# Changing an antibody Fv against a bacterial ferredoxin-type protein

The starting design is an antibody Fv that sits against the helices and neighbouring loops of a bacterial 4Fe-4S ferredoxin-type domain-containing protein. Nothing here is measured in an experiment: all structures and effects on binding are model predictions.

Target sequence: MGKVLRDYEVYLVYVDSDRCDSCEECVLMCPTDVFEMPHKAIPVRPQNCLGCLTCTALCKSDAIIITEI

Starting design: VH: EVQLLESGGGLVQPGGSLRLSCAASGFTFENSNMSWVRQAPGKGLEWVSSIYADGDTIYYADSVKGRFTISRDNSKNTLYLQMNSLRAEDTAVYYCARFYYNDKYSPNPRPVWGQGTTVTVSS VL: QAVLTQPASLSASPGASASLTCTLRSGISVGRDLIYWYQQKPGSPPQYLLRYFSDFSKQQGSGVPSRFSGSKDASANAGILLISGLQSEDEADYYCMIRDDGRYVFGGGTKLTVL

The two are predicted to dock like this:
């Protein structure tokens, strides 16, 4: 998956735990392993984020926000 | 090496009960979300129920809710389906499946299916 | 209306391609769904083929040939399983699956005949 067009940008990765329905699909599908679960998704490695936005599109509860910083 | 083995199927009369078991091996069972899927003779696949690794998040298909109870025993690496108030339309092969597996030591986990166990409900 | 709709049957010649569709009902967007595909031969359990969300986020099943691939047609609101270079052993039933509101849902299946 070397198709990310990022020139060393940094991303804020935020998960609204109240919205998260614990489906775990963001953990499964994140190409750079940003998230882990104990119960709700947690961005434990936000520095790995490439800005592909797969997680925001996949998360039907709209719990995930990615912001370039 | 990953295996799921169902058992407990059989012939039962309408209104009866059966308990299905699924023995898991080759993976860390307590990290898995587990599901039951059934297939009536000559028909397609129908999801029945899922239980998440946390043991508290449980979903049922509307067709079985109130009659079937999914459970797990992590100390025995076993998934269960208690089926009560059985009906003719519950006749099917019942599969145990793992659609998701959250283990950082097993990247890109794949869905796995068991071989199935047959339940026949007839008068 | 069924959540997922698949054509009941499809026929194609050896060496040709088959495009199997899995159409989501109105109100569910294919762009937000991870589409799983399974193959089933008579007397056997289903076998995982692949899952597809996007070109960034997809997975081929273990041992599944690269001639099996997934895609989406957003205008048709459908997931697509493409099988190129059809072989006689590809004759089987094919199911799509999604997770919808905490539940898994299967399509009705497509019987692929290779003749």
């Amino acid at each position: 998956m070397g198709k990310v067009l990022r020139d060393y940008e940094v991303y804020l990765v935020y998960v609204d735990s109240d919205r998260c329905d614990s489906c775990e699909e963001c953990v499964l599908m994140c190409p750079t392993d940003v998230f882990e679960m104990p119960h709700k998704a947690i961005p434990v490695r936000p520095q790995n984020c490439l800005g592909c936005l797969t997680c925001t599109a996949l998360c039907k509860s709209d719990a995930i926000i990615i912001t370039e910083i | 090496e990953v295996q799921l083995l169902e058992s407990g199927g059989g012939l039962v009369q309408p209104g009866g009960s059966l308990r299905l078991s699924c023995a898991a091996s080759g993976f860390t069972f307590e990290n898995s979300n587990m599901s039951w899927v059934r297939q009536a003779p000559g028909k397609g696949l129908e999801w029945v129920s899922s239980i998440y690794a946390d043991g508290d998040t449980i979903y049922y298909a509307d067709s079985v809710k109130g009659r079937f109870t999914i459970s797990r025993d992590n100390s025995k690496n076993t998934l269960y389906l208690q089926m009560n108030s059985l009906r003719a339309e519950d006749t099917a092969v019942y599969y145990c499946a793992r659609f998701y597996y959250n283990d950082k030591y097993s990247p890109n986990p794949r869905p796995v299916w068991g071989q199935g166990t047959t339940v026949t409900v007839s008068s | 209306q069924a959540v997922l709709t698949q054509p009941a049957s499809l026929s194609a010649s050896p060496g040709a391609s088959a495009s199997l569709t899995c159409t989501l009902r109105s109100g569910i967007s294919v762009g937000r769904d991870l589409i799983y595909w399974y193959q089933q031969k008579p007397g056997s359990p289903p076998q995982y083929l692949l899952r597809y969300f996007s070109d960034f986020s997809k997975q081929q099943g273990s041992g599944v040939p690269s001639r099996f691939s997934g895609s989406k047609d957003a205008s048709a609101n459908a997931g697509i399983l493409l099988i190129s270079g059809l072989q006689s052993e590809d004759e089987a039933d094919y199911y799509c699956m999604i997770r919808d509101d905490g539940r898994y849902v299967f399509g009705g299946g497509t019987k692929l005949t290779v003749l």

Residues are numbered sequentially along each chain, not by an antibody scheme. Light-chain R32 and D33 face target K60 and D62, while light-chain R99 lies against target C23. Heavy-chain Y100 and P109, with light-chain L34, R51, F53 and S57, cover a helical surface that includes target L28, M29 and L58. This design is the first running best.

## Light-chain R32N and D33S

Problem: What happens when R32N and D33S make two charged CDR-L1 residues neutral?

Solution: The pair is predicted to destabilize the complex. Light-chain R32 hydrogen-bonds to the backbone of target T56, A57 and C59, rests against K60 and forms a salt bridge with D62. Light-chain D33 pairs with the charge of target K60. The variant cannot be placed reliably, but its shorter, uncharged side chains probably give up much of this network.

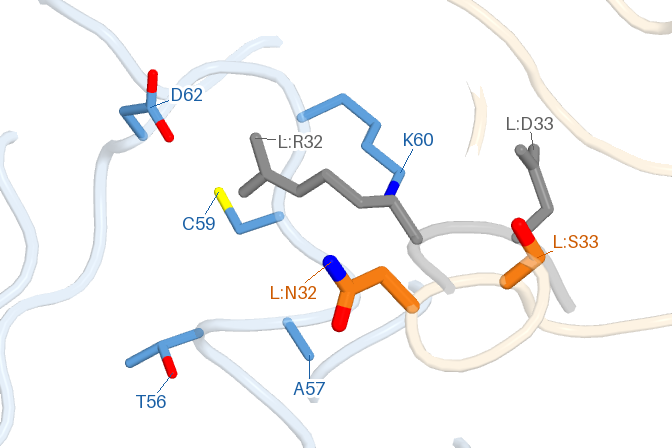
Light-chain R32N and D33S near target T56, A57, C59, K60 and D62, with old side chains gray, new ones orange and target residues blue. Only one of the repeated predictions is pictured each time, with dashes for its possible hydrogen bonds; the text counts only contacts that most of the models share.

## Light-chain R32V

Problem: How does R32V fare, with light-chain D33 left in place?

Solution: Valine is predicted to destabilize the complex. No dependable pose emerges, but a small nonpolar side chain can supply neither arginine's hydrogen bonds nor its salt bridge to target D62. This single change suggests that the arginine matters in its own right.

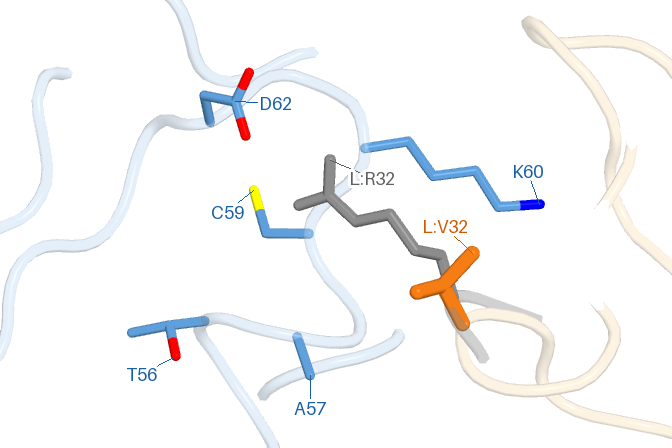
Light-chain R32V beside target T56, A57, C59, K60 and D62.

## Heavy-chain R110D and light-chain S57A

Problem: What follows from R110D in CDR-H3 together with S57A in CDR-L2?

Solution: These changes are predicted to stabilize the complex, and both enter the running best. Light-chain S57 hydrogen-bonds to target T54 and the backbone of M29, whereas alanine simply packs against M29. A methyl group may suit that nonpolar neighbour. Heavy-chain position 110 has no lasting target contact before or after, though its charge reversal could act indirectly, so neither change can take the credit alone.

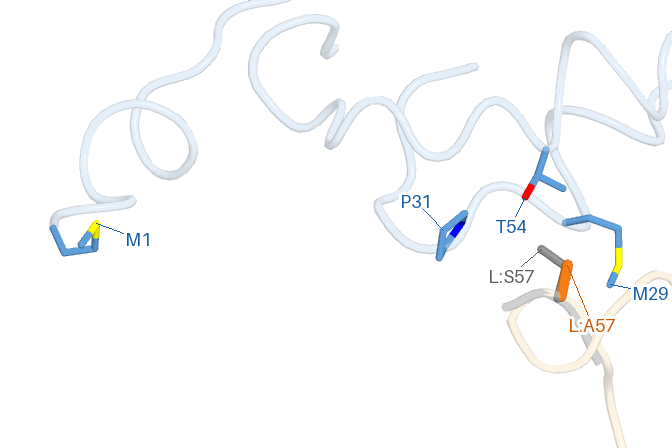
Light-chain S57A with target M1, M29, P31 and T54.

## Heavy-chain Y100W

Problem: What does a larger ring, Y100W, do in CDR-H3?

Solution: It is predicted to destabilize the complex. The tyrosine lies against target E24 and L28 and hydrogen-bonds to E24. Tryptophan may be too bulky for this space, although its placement is too uncertain to show a clash.

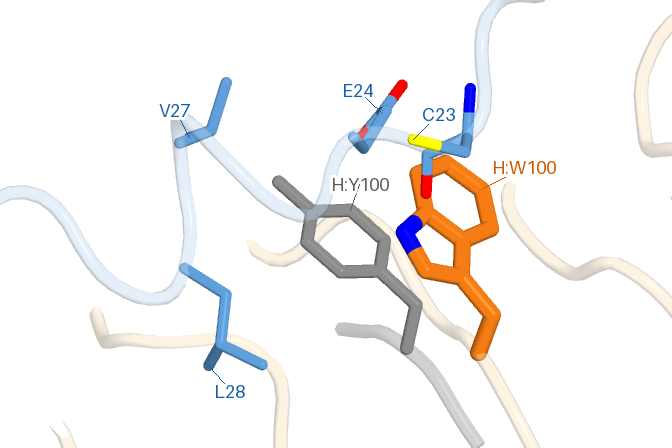
Heavy-chain Y100W among target C23, E24, V27 and L28.

## Heavy-chain T57F and light-chain F53L

Problem: How does the design respond when T57F adds a ring to CDR-H2 and F53L removes one from CDR-L2?

Solution: A large destabilization is predicted. Light-chain F53 covers target T54, A57 and L58, a helical patch that leucine may fill less well. Heavy-chain T57 makes no consistent contact. Without a trustworthy pose or a test of either change alone, the cause stays open.

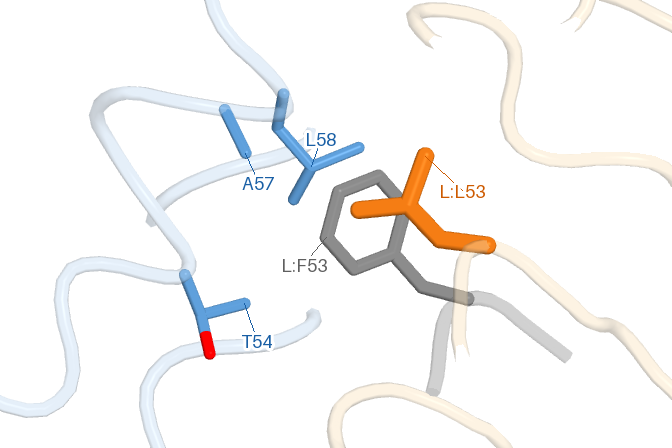
Light-chain F53L against target T54, A57 and L58.

## Light-chain R32H and D33E

Problem: What if CDR-L1 takes histidine and a longer acid, through R32H and D33E?

Solution: Together they are predicted to destabilize the complex greatly. The binding geometry is unresolved. Glutamate keeps the charge that pairs with target K60, but histidine is shorter than arginine and mostly neutral, so it probably cannot span the target backbone and D62.

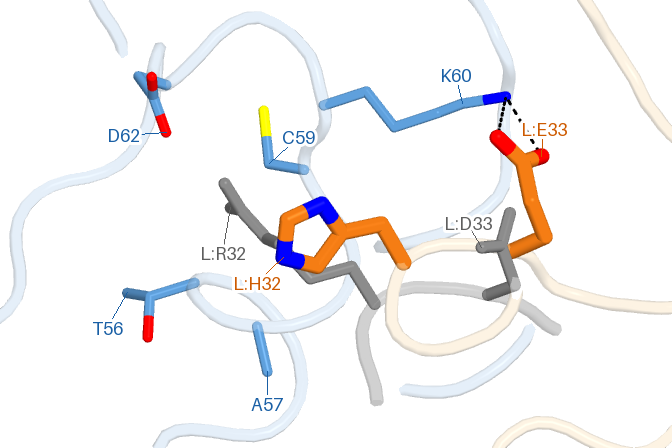
Light-chain R32H and D33E near target T56, A57, C59, K60 and D62.

## Heavy-chain Y52S and light-chain R32Y

Problem: Where does Y52S in CDR-H2, combined with R32Y in CDR-L1, leave the design?

Solution: The complex is predicted to be strongly destabilized. Serine would likely lose the packing of heavy-chain Y52 against target S22, and the new light-chain tyrosine offers no positive charge to target D62. Both explanations are inferences, since the model settles on no clear arrangement.

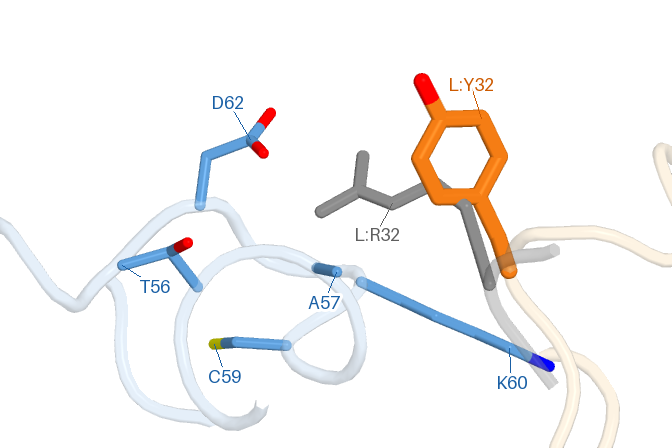
Light-chain R32Y beside target T56, A57, C59, K60 and D62.

## Light-chain F53L and R99Y

Problem: What is the effect of pairing F53L with R99Y in CDR-L3?

Solution: This combination is predicted to destabilize the complex severely. Light-chain R99 forms a salt bridge with target D21, lies against C23 and makes a backbone hydrogen bond to K60. Tyrosine cannot keep the salt bridge, and leucine may cover target T54, A57 and L58 poorly. The variant has no reliable pose, and either change could be responsible.

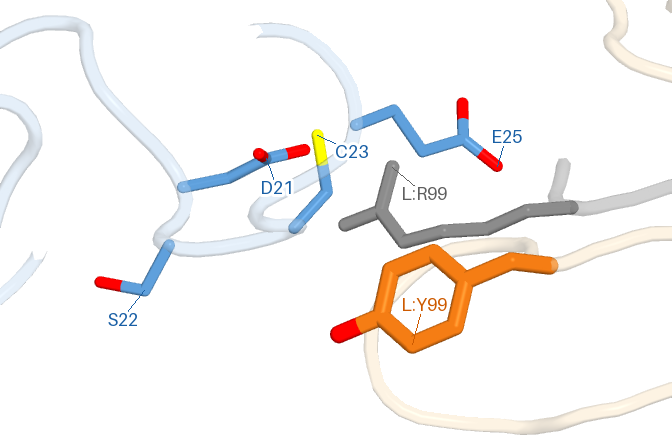
Light-chain R99Y with target D21, S22, C23 and E25.

## Heavy-chain N33D

Problem: What comes of turning a CDR-H1 amide into an acid with N33D?

Solution: Predicted stability is about the same, so the running best stays. A hydrogen bond to target E24 gives way to a close approach of like charges. New contacts may offset this: heavy-chain D54 meets target H39, and light-chain R99 gains a salt bridge to target E24 and a hydrogen bond to the C23 backbone.

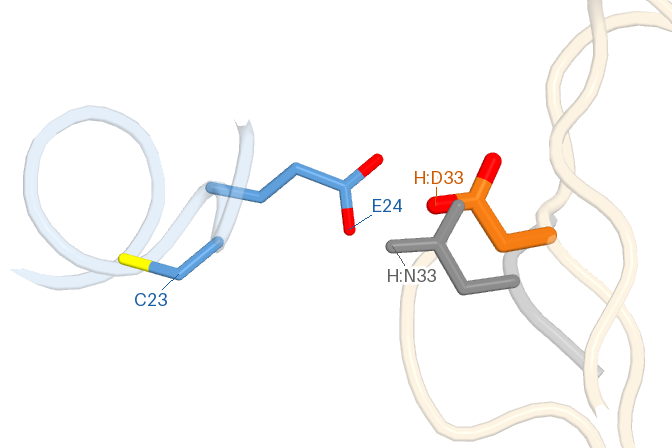
Heavy-chain N33D next to target C23 and E24.

## Light-chain I28F and D33N

Problem: How do I28F and D33N, both in CDR-L1, affect the complex?

Solution: They are predicted to stabilize it, and both are carried forward. Light-chain N33 still rests against target K60, with a hydrogen bond replacing the salt bridge. Neither residue at light-chain position 28 touches the target steadily. Elsewhere, light-chain R99 gains bonds to target E24 and the C23 backbone, while light-chain D101 comes near the like charge of target D21. Shedding a negative charge may suit this acidic target, but the phenylalanine could also help by shaping the loop.

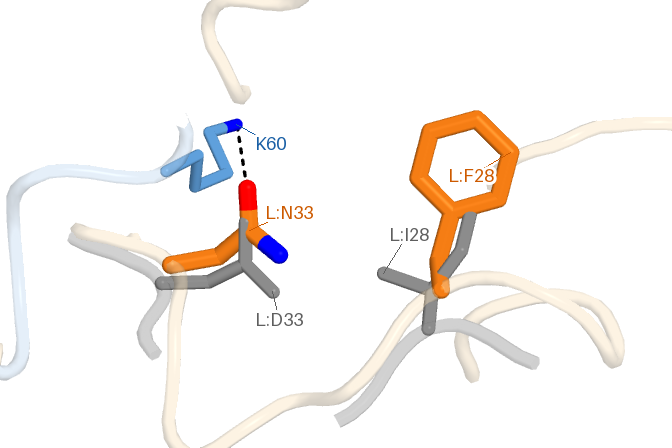
Light-chain D33N and I28F with target K60.

## Heavy-chain Y100K

Problem: What happens when Y100K puts a positive charge in CDR-H3?

Solution: Lysine is predicted to destabilize the complex sharply. The tyrosine contacts target L28 as well as E24, so a nearby acid does not guarantee that a base will fit. The pose is uncertain, but partly burying a charge beside leucine may cost more than any salt bridge returns.

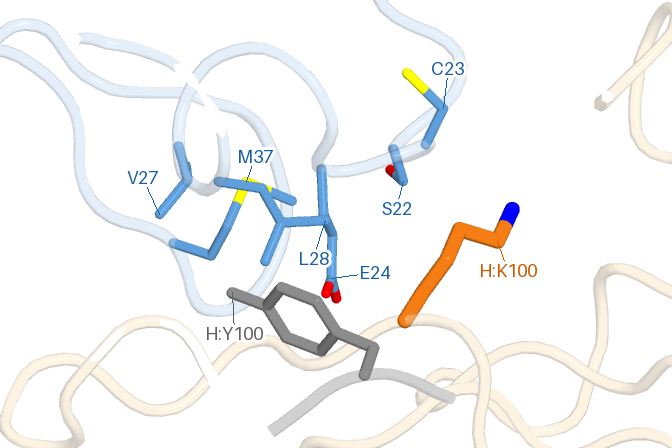
Heavy-chain Y100K among target S22, C23, E24, V27, L28 and M37.

## Heavy-chain N33D and light-chain L34V

Problem: How does N33D fare alongside L34V, which shortens a CDR-L1 side chain?

Solution: Destabilization is predicted. Heavy-chain D33 again trades a hydrogen bond for a like charge near target E24. Valine keeps leucine's contacts with target E25 and M29, while heavy-chain Y100 gains packing on target V27 and light-chain R51 on target M29. The neutral result for N33D alone hints that valine fits less well, but the running best has changed since that step.

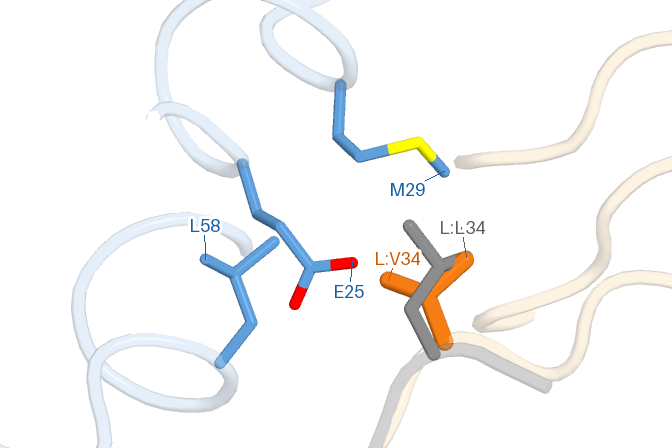
Light-chain L34V near target E25, M29 and L58.

## Heavy-chain N108D

Problem: What does an added acid, N108D, do in CDR-H3?

Solution: The change is predicted to destabilize the complex. Asparagine only grazes target L28 and aspartate has no lasting contact, so local contacts explain little. Farther away, hydrogen bonds from heavy-chain N33, heavy-chain Y52 and light-chain R99 to the target's S22–E24 stretch disappear. Light-chain A57 gains packing on target M29, and light-chain R99 a salt bridge to target D21, suggesting a shifted fit.

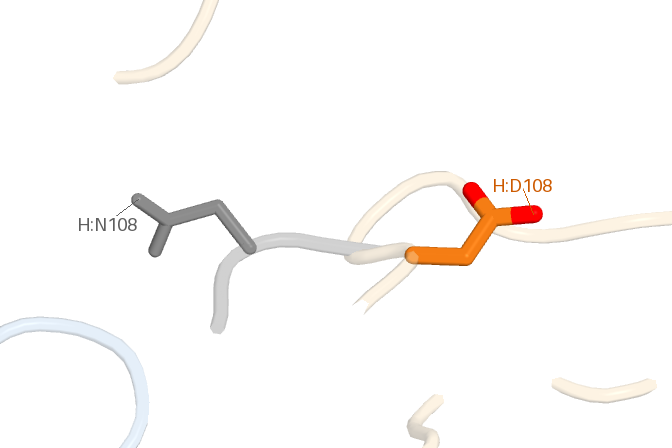
Heavy-chain N108D, with the old binder laid onto the new pose and no target residue near enough to draw.

## Light-chain R99K and D100N

Problem: How do the conservative CDR-L3 changes R99K and D100N turn out?

Solution: They are predicted to destabilize the complex by a wide margin. Here light-chain R99 packs against target C23, hydrogen-bonds to its backbone and pairs with E24, while light-chain D100 only brushes target K60. Lysine keeps the charge but may miss arginine's broad hydrogen-bonding tip. With no secure pose, a role for D100N remains possible.

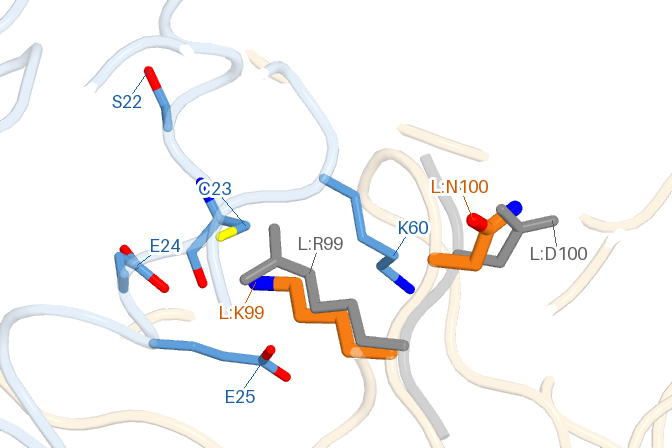
Light-chain R99K and D100N laid onto the earlier design's pose, with target S22, C23, E24, E25 and K60.

## Light-chain R51I

Problem: What follows from R51I in the framework?

Solution: The model predicts that it greatly destabilizes the complex. The arginine makes only glancing contact with target L28 and M29, which does not explain so large an effect. It may support nearby binder loops, but the variant gives no dependable structure to check.

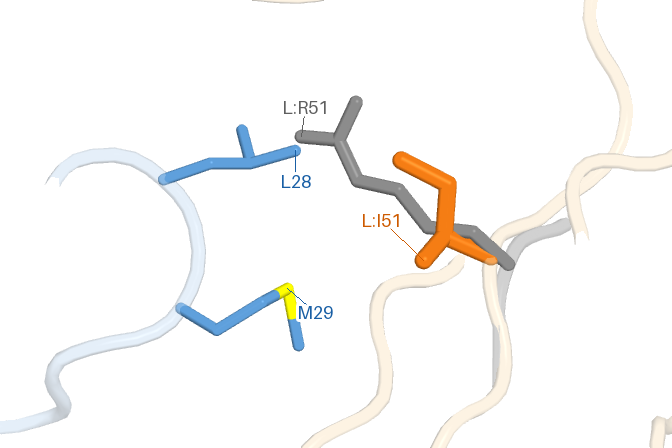
Light-chain R51I beside target L28 and M29.

## Heavy-chain Y100I

Problem: What does a branched, nonpolar side chain, Y100I, do in CDR-H3?

Solution: Isoleucine is predicted to stabilize the complex greatly, and it joins the running best. It keeps tyrosine's packing against target E24 and L28 and adds E25. Heavy-chain N102 now hydrogen-bonds to the side chain and backbone of target E24 and rests against L28. Hydrogen bonds from heavy-chain N33 to target E24, heavy-chain Y52 to target S22 and light-chain R99 to target C23 are lost. A compact, uncharged residue may let the loop settle closer than tyrosine, tryptophan or lysine allows.

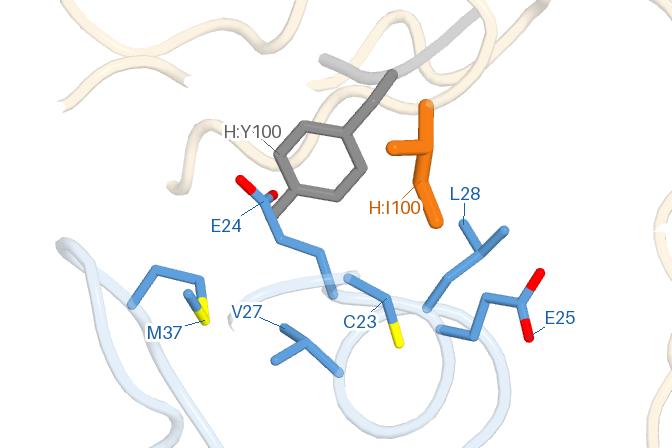
Heavy-chain Y100I among target C23, E24, E25, V27, L28 and M37.

## The overall best design

The best design carries heavy-chain Y100I and R110D with light-chain I28F, D33N and S57A. Its complex is predicted to be far more stable than the starting one, and its interface is modelled with confidence.

Final design: VH: EVQLLESGGGLVQPGGSLRLSCAASGFTFENSNMSWVRQAPGKGLEWVSSIYADGDTIYYADSVKGRFTISRDNSKNTLYLQMNSLRAEDTAVYYCARFIYNDKYSPNPDPVWGQGTTVTVSS VL: QAVLTQPASLSASPGASASLTCTLRSGFSVGRNLIYWYQQKPGSPPQYLLRYFSDFAKQQGSGVPSRFSGSKDASANAGILLISGLQSEDEADYYCMIRDDGRYVFGGGTKLTVL

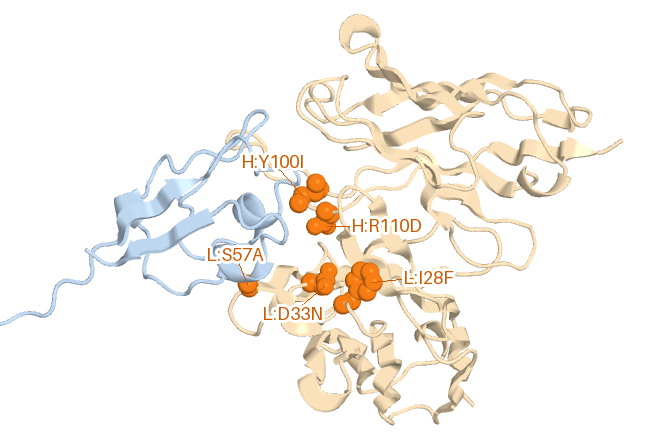
The whole final complex, with the target pale blue, the binder pale orange and side chains that differ from the start as orange spheres.

## What this target wants from a binder

Against the target's loops, the predictions favor arginine at light-chain positions 32 and 99. The first ties target D62 to the backbone around T56–C59, and the second reaches target D21, C23 and K60. A neutral amide at light-chain position 33 is enough to engage target K60.

Against the helices, they favor nonpolar packing: compact heavy-chain I100 at target L28, light-chain L34 and A57 at target M29, and aromatic light-chain F53 over target T54, A57 and L58. Heavy-chain N102 and light-chain Y36 add hydrogen bonds to target E24 and E25, respectively.

The predictions argue against replacing either of those arginines, placing tryptophan or lysine at heavy-chain position 100, or adding an acid at heavy-chain position 108. They also favor keeping light-chain R51, however modest its contact looks.